# Reshaping a minibinder against an Rv2179c-like exoribonuclease

The surface this binder covers is a patchwork of helices, strands and loops, where aromatic and aliphatic side chains lie among charged ones. It belongs to a 3'-5' exoribonuclease Rv2179c-like domain-containing protein from Burkholderiales, and the binder is a helical miniprotein of 86 residues.

Target sequence, possibly a single domain of the protein: MKHIMIDLETLGTRADSVILSLGAVKFDLTSGKIDDKGFYASISIDSNLDLGRRIQEDTLLWWLKQDIAAQSVFHEDKTTLAQALEDFSDWVGSDDYEVWSNGADFDIPMLAHAYAQIQMEAPWKFWASNCFRTYKKLPGAKAIAGTVPFSGVKHNALADAFHQAQVAQAIHAGVFGKIAADKNPFKPVKPKANQ

Starting binder: MSAILDFLLELLKAGDEESLEEFREVVRMIFIYFRDAGDHKAFFKVLGKVADSIDDDDEDEVEFWDRVLESPKFQGFLEEFEEAEQ

A model of the two together, with the target as the first chain:
């Protein structure tokens, strides 16, 4: 499996926001396989605050409006942010992965910021990130995404990551599968050099 | 037929910062597809088709394309592509 879908639950939308939980699944984009044993960590708010990570009021108030099942992240056994990042790096292992989040400007930069705060290298190469939000914008992708049922608790980081991985696989098959059937619809052309 | 190419060209015409980032993301998705299919050379052929679609007299389109090519993220995945060919 060469792909990891990442989802964070947070108390804000900034790179330095409090991270409540980290969910991730390994998946194979082309074969449709997903490792059903993902990664999940519920993270101490205090351990975020000790690193100067911030809470945004509107995000906190949004959480207060969610149902009890979605709020379970606040009542789970906690690890520190530093321990969660170490455990995530161990779970990723030594292989090179393509990482995904819903949008590439949210979860991945926030997680990378947290790694930088503990002076630890993130377990992915910075160019190996992919935007699930952009993937859903591909022609025909929105309709395909609508065919994939959600299972589990919405706003749970692992359940969301699992669903997003299933949607990514369905979009790949439906959008890029048409390219394969067309036997390479892109014709040869010459790239222009940077002037 | 080439709905993805049409999508890329619409992003190029839009020309704003969000469209630039989405363009880079779609190009990487095309790279992943051809890498997984074992046809790394076809990726360059696709890039060349995009480059040939740029209006050389449109300074905004040329600047957009140059910013795509110059980005550290784009250069990083080209290095990965070259390493995969070894």
């Amino acid at each position: 499996m060469k792909h990891i879908m990442i989802d964070l639950e947070t108390l804000g939308t900034r790179a330095d926001s409090v991270i409540l939980s980290l969910g991730a699944v390994k998946f194979d984009l082309t074969s449709g396989k997903i490792d059903d044993k993902g990664f999940y960590a519920s993270i101490s708010i205090d351990s975020n605050l000790d690193l100067g990570r911030r809470i945004q009021e509107d995000t906190l108030l949004w959480w207060l409006k969610q149902d009890i099942a979605a709020q379970s992240v606040f009542h789970e056994d906690k690890t520190t942010l530093a321990q969660a990042l170490e455990d995530f790096s161990d779970w990723v292992g030594s292989d090179d992965y393509e990482v995904w989040s819903n949008g590439a400007d949210f979860d991945i930069p926030m997680l990378a910021h947290a790694y930088a705060q503990i002076q630890m290298e993130a377990p992915w190469k910075f160019w190996a990130s992919n935007c699930f939000r952009t993937y859903k914008k591909l022609p025909g992708a929105k309709a395909i995404a609508g065919t994939v049922p959600f299972s589990g608790v919405k706003h749970n980081a692992l359940a969301d990551a699992f669903h997003q991985a299933q949607v990514a696989q369905a979009i790949h098959a439906g959008v890029f599968g048409k390219i394969a059937a067309d036997k390479n619809p892109f014709k040869p052309v010459k790239p222009k050099a940077n002037q | 037929m080439s709905a993805i190419l049409d999508f890329l060209l619409e992003l190029l015409k839009a020309g704003d910062e969000e469209s630039l980032e989405e363009f880079r993301e779609v190009v990487r998705m095309i790279f992943i597809y051809f890498r997984d299919a074992g046809d790394h050379k076809a990726f360059f052929k696709v890039l060349g088709k995009v480059a040939d679609s740029i209006d050389d007299d449109d300074e905004d389109e040329v600047e957009f394309w140059d910013r795509v090519l110059e980005s550290p993220k784009f250069q990083g995945f080209l290095e990965e592509f070259e390493e995969a060919e070894q």

All structures and outcomes here are computed, and none has been confirmed by experiment. Each mutant is made from the working design, the best so far, and compared with it.

## 1. I54D

Q: What does I54D do in a binder loop?

A: The mutant ranks worse and is dropped. I54 only grazes target K192, and with aspartate the model finds no reliable placement for the binder. So faint a contact does not explain the result; the isoleucine may matter to the binder's own fold.

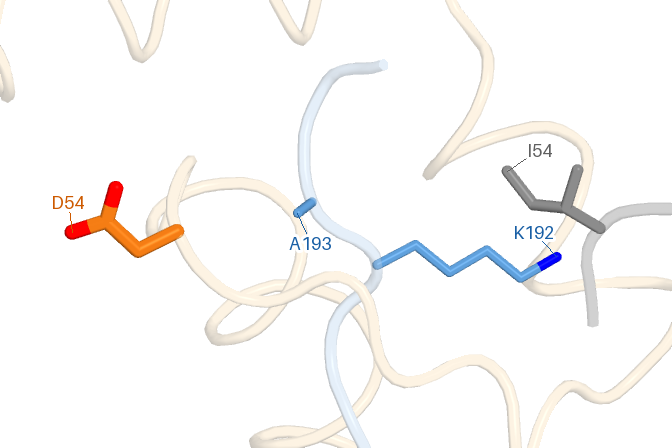
I54D overlaid on the earlier pose near target K192 and A193, with the old side chain gray, the new one orange and target residues blue. The close-ups each come from a single predicted structure, whose polar contacts are dashed; only those that persist from model to model count as bonds in the text.

## 2. E25R/G48N/P72L

Q: How does E25R/G48N/P72L fare, spread over helices 2, 3 and 5?

A: It ranks about the same, so the working design stays. E25 lies against target N130, C131 and T134 and hydrogen bonds to the C131 backbone, whereas arginine only brushes A104 and C131. N48 settles against target V189, and L72 loses proline's faint touch on target F126.

The binder also shifts. Its Y33 and Q75 gain contact with target H172 and W127, while its E18 loses a salt bridge to target K137. Gains and losses may cancel.

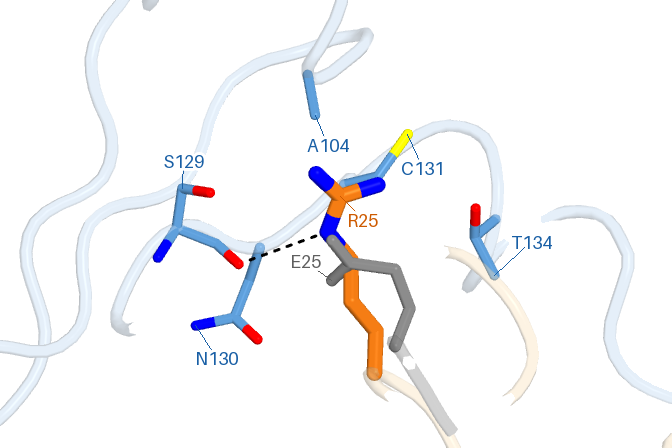
E25R with target A104, S129, N130, C131 and T134.

## 3. R28Y

Q: What follows from R28Y in helix 2?

A: It is predicted to be tolerated, without gain, and is not kept. R28 forms a salt bridge with target E98, hydrogen bonds to the W127 backbone and rests on A128. Tyrosine makes no lasting contact. The arginine therefore seems dispensable, perhaps because binder R35 also pairs with E98.

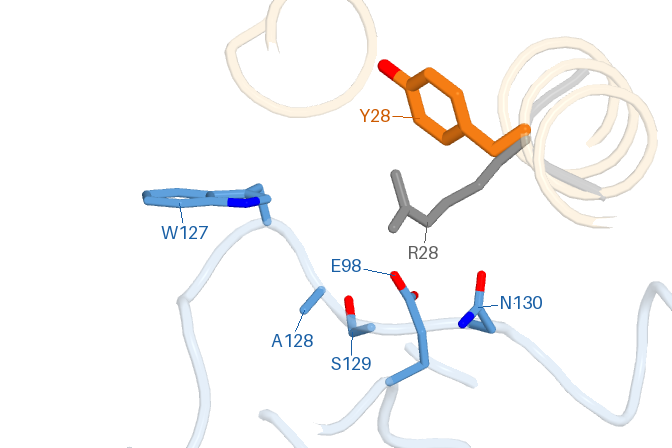
R28Y beside target E98, W127, A128, S129 and N130.

## 4. M29F

Q: And M29F, one position along?

A: Predicted affinity rises sharply, and this becomes the working design. M29 sits against target T134 and Y135. Phenylalanine keeps both and also reaches W100 and L138. A broad, rigid ring probably fills this largely hydrophobic site better than a slender, flexible chain, enough to outweigh the loss of some packing elsewhere.

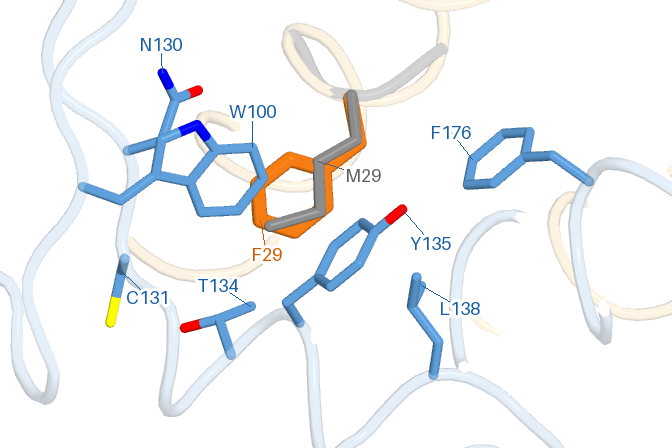
M29F among target W100, N130, C131, T134, Y135, L138 and F176.

## 5. E22D/K45R

Q: What comes of the charge-preserving pair E22D/K45R?

A: The pair is predicted to improve binding and is carried forward. In helix 2, D22 retains glutamate's packing and its salt bridge to target K137, and adds a hydrogen bond to target T134. In helix 3, neither K45 nor R45 holds a steady contact. The shorter acid is the likelier contributor, though it is not tested alone.

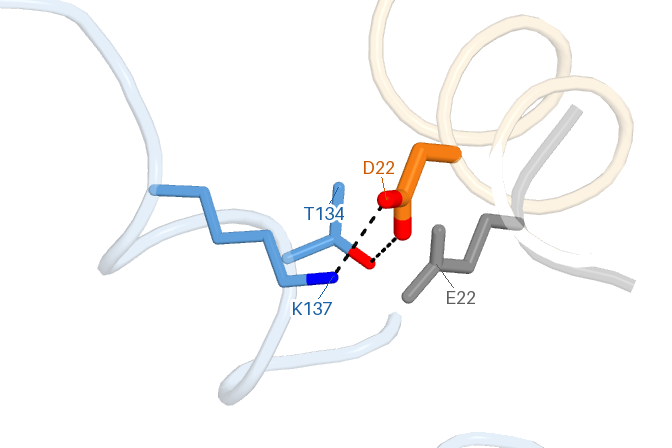
E22D with target T134 and K137.

## 6. F29P/G76A

Q: How does the binder respond to F29P/G76A?

A: It underperforms badly in silico and is discarded. F29 contacts target W100, N130, T134, Y135 and L138, while G76 in helix 5 just skims target W127. The mutant has no dependable pose. Proline removes the ring and may distort helix 2, a plausible cause, although A76 could share the blame.

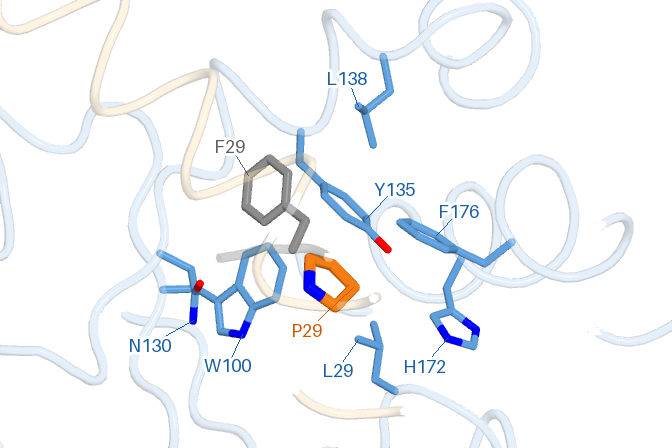
F29P overlaid on the earlier pose, with target L29, W100, N130, Y135, L138, H172 and F176.

## 7. E25N/F29M/D52I

Q: Where does E25N/F29M/D52I land?

A: It ranks worse, leaving the working design in place. M29 keeps target T134 and Y135 but gives up W100, N130 and L138. N25 still packs on target C131 and T134, though its hydrogen bond moves from the C131 backbone to T134. Position 52 in helix 3 has no steady contact either way. Given mutant 4, losing the ring is the leading suspect.

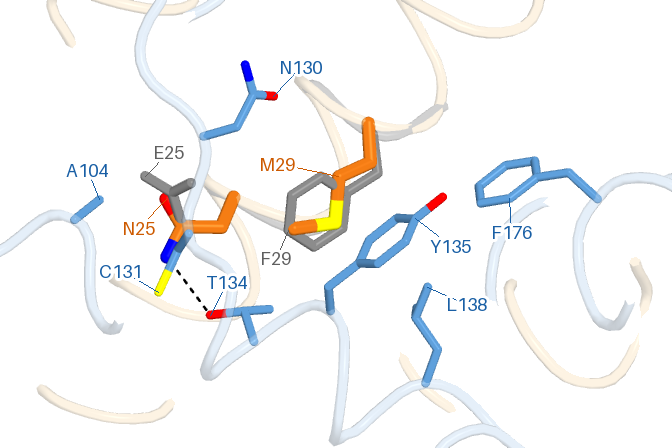
F29M and E25N near target A104, N130, C131, T134, Y135, L138 and F176.

## 8. V46F

Q: What is the effect of V46F in helix 3?

A: Predicted affinity hardly moves, and valine stays. V46 leans on target F186, while phenylalanine finds no stable partner. An aromatic neighbour is apparently not enough to make a new ring useful, and the valine contact seems to count for little.

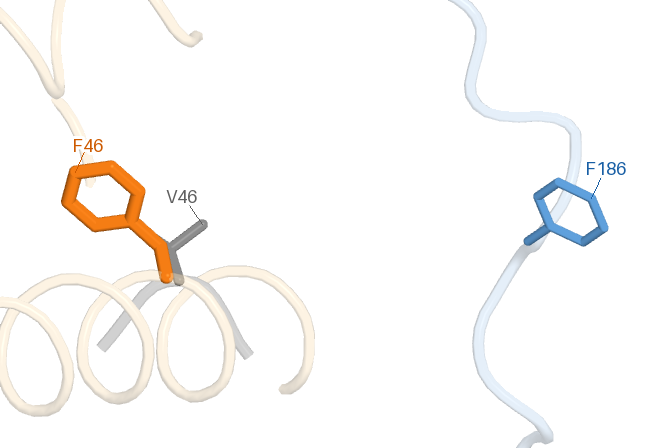
V46F beside target F186.

## 9. A42T/K49F/F77M

Q: What happens with A42T/K49F/F77M?

A: This mutant outperforms the working design in silico and succeeds it. In helix 3, T42 packs against target F186, which alanine hardly reached, and binder R45 joins it. F49 gives up lysine's packing and backbone hydrogen bond with that same residue. In helix 5, M77 only grazes target W127, where phenylalanine sat firmly.

The new packing around F186 may outweigh these losses, but no single replacement can be credited.

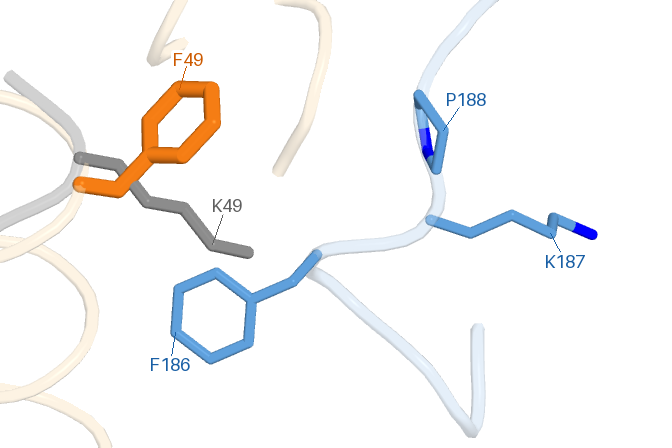
K49F near target F186, K187 and P188.

## 10. M1L/E25S/M77Y

Q: How does M1L/E25S/M77Y compare?

A: It is predicted to be very damaging and is rejected. At the N-terminus, L1 preserves methionine's packing on target I179 and P185 and adds a hydrogen bond from its backbone to D182. Y77 touches target W127 as lightly as M77 does. S25 retains target T134 but loses both packing and hydrogen bond at C131.

That loss may contribute, yet R25 also gives up the bond in mutant 2 with no net penalty, so the contacts leave the size of the drop unexplained.

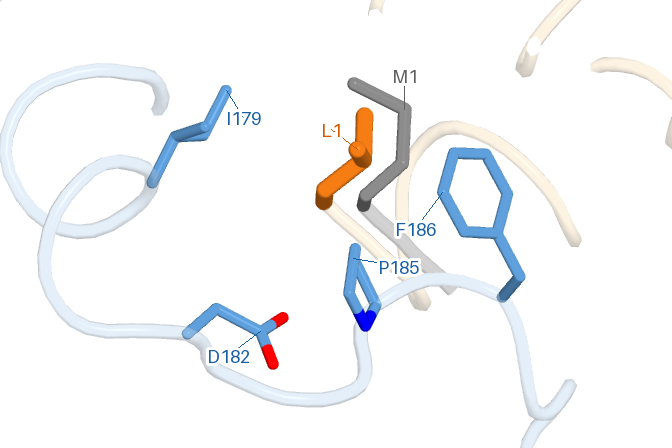
M1L with target I179, D182, P185 and F186.

## 11. S2Q

Q: What does S2Q change in helix 1?

A: The ranking is essentially level, so serine remains. S2 hydrogen bonds to the backbone of target K187. Q2 packs against K187 instead and forms a backbone-to-backbone hydrogen bond with target P185. The two ways of holding this loop appear roughly equivalent.

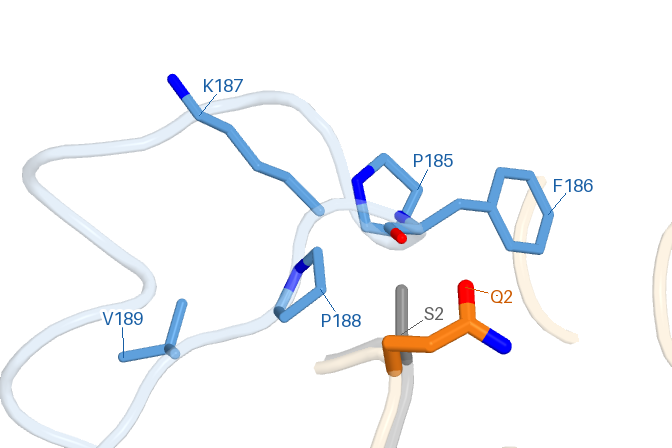
S2Q alongside target P185, F186, K187, P188 and V189.

## 12. E25K/E80D

Q: What is the outcome of E25K/E80D?

A: It is predicted to impair binding severely and is set aside. In the working design, E25 hydrogen bonds to the target C131 backbone, and E80 in helix 5 lies near the like-charged target E98. The mutant cannot be placed with confidence.

Lysine cannot accept a hydrogen bond as glutamate can. Neither can arginine, however, which is tolerated in the shifted pose of mutant 2, so the cause remains uncertain and may involve D80.

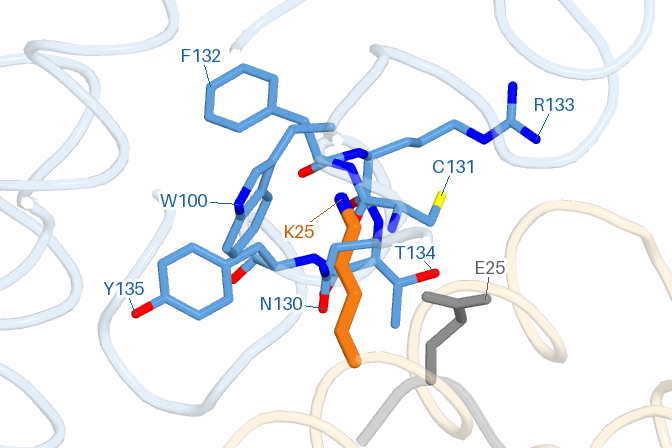
E25K overlaid on the earlier pose, near target W100, N130, C131, F132, R133, T134 and Y135.

## 13. R28H/M77V/E80R

Q: What results from R28H/M77V/E80R?

A: Predicted affinity falls, and the working design is unchanged. H28 trades arginine's salt bridge to target E98 and packing on W127 and A128 for glancing contacts. V77 remains marginal. R80 removes the like-charge pairing with E98 and rests on W127, while binder P72 loses target F126.

Since R28Y gives up the same salt bridge at no evident cost, that loss alone is an unconvincing explanation.

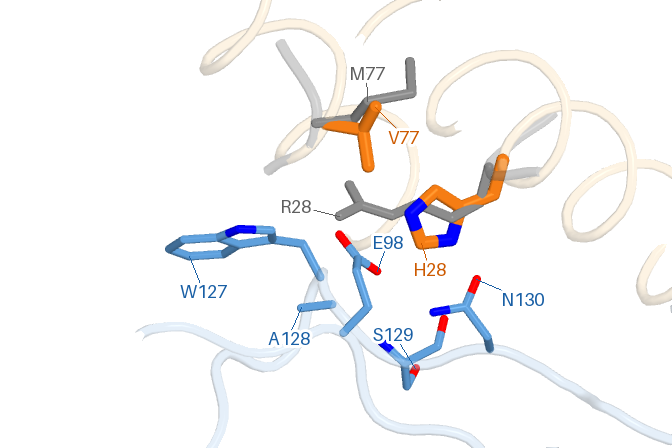
R28H and M77V with target E98, W127, A128, S129 and N130.

## 14. F29M

Q: What does F29M do on its own?

A: It underperforms in silico, and phenylalanine is retained. Methionine again holds target T134 and Y135 while losing W100, N130 and L138. This isolated reversal supports the value of the ring and suggests that F29M could account for the decline in mutant 7.

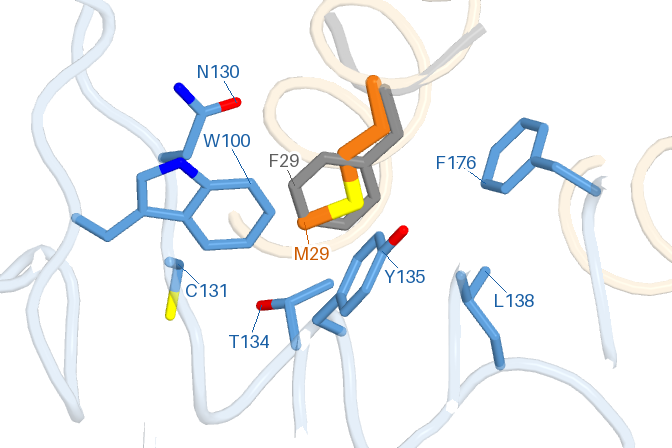
F29M among target W100, N130, C131, T134, Y135, L138 and F176.

## 15. S53N

Q: How does S53N in helix 3 perform?

A: It is predicted to be neutral and is not adopted. Neither serine nor asparagine keeps a contact with the target, as might be expected for a mild polar swap away from the interface.

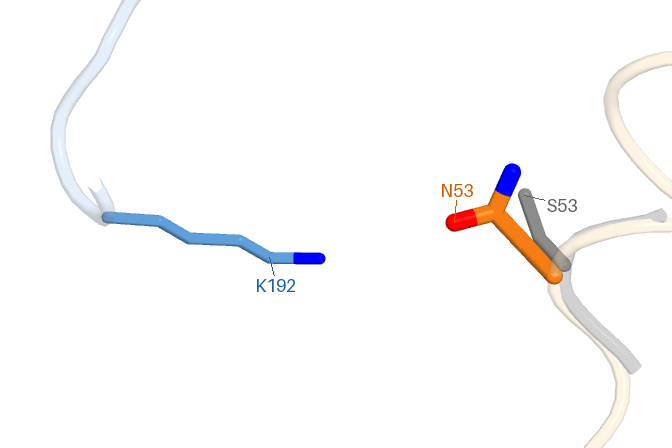
S53N with target K192.

## What this target wants from a binder

The best design overall is mutant 9, which carries E22D/M29F/A42T/K45R/K49F/F77M relative to the start. It ranks far better than the starting binder, and its interface is predicted with confidence.

Final binder: MSAILDFLLELLKAGDEESLEDFREVVRFIFIYFRDAGDHKTFFRVLGFVADSIDDDDEDEVEFWDRVLESPKFQGMLEEFEEAEQ

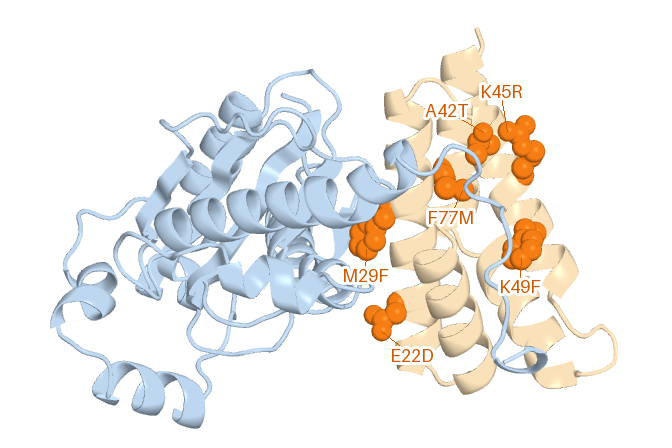
The final complex, with the target pale blue, the binder pale orange and side chains that differ from the start as orange spheres.

Above all, the predictions favor an aromatic ring at binder position 29, where phenylalanine spans target W100, N130, T134, Y135 and L138. On the same helix, they favor a short acid at position 22 for target T134 and K137, and keeping E25 against C131, though both lessons come from combined replacements.

Around this centre, binder I4 and Y33 cover target F176, F7 lies on L138 and P139, E18 pairs with K137, and R35 pairs with E98. These hydrophobic and charged matches are modelled but never varied. Binder T42, R45 and V46 gather on target F186, where a larger ring at position 46 adds nothing. Positions 2, 28 and 53 each tolerate a replacement.

The predictions argue against methionine at position 29 and aspartate at 54. With less certainty, because other replacements accompany them, they also discourage proline at 29 and serine or lysine at 25.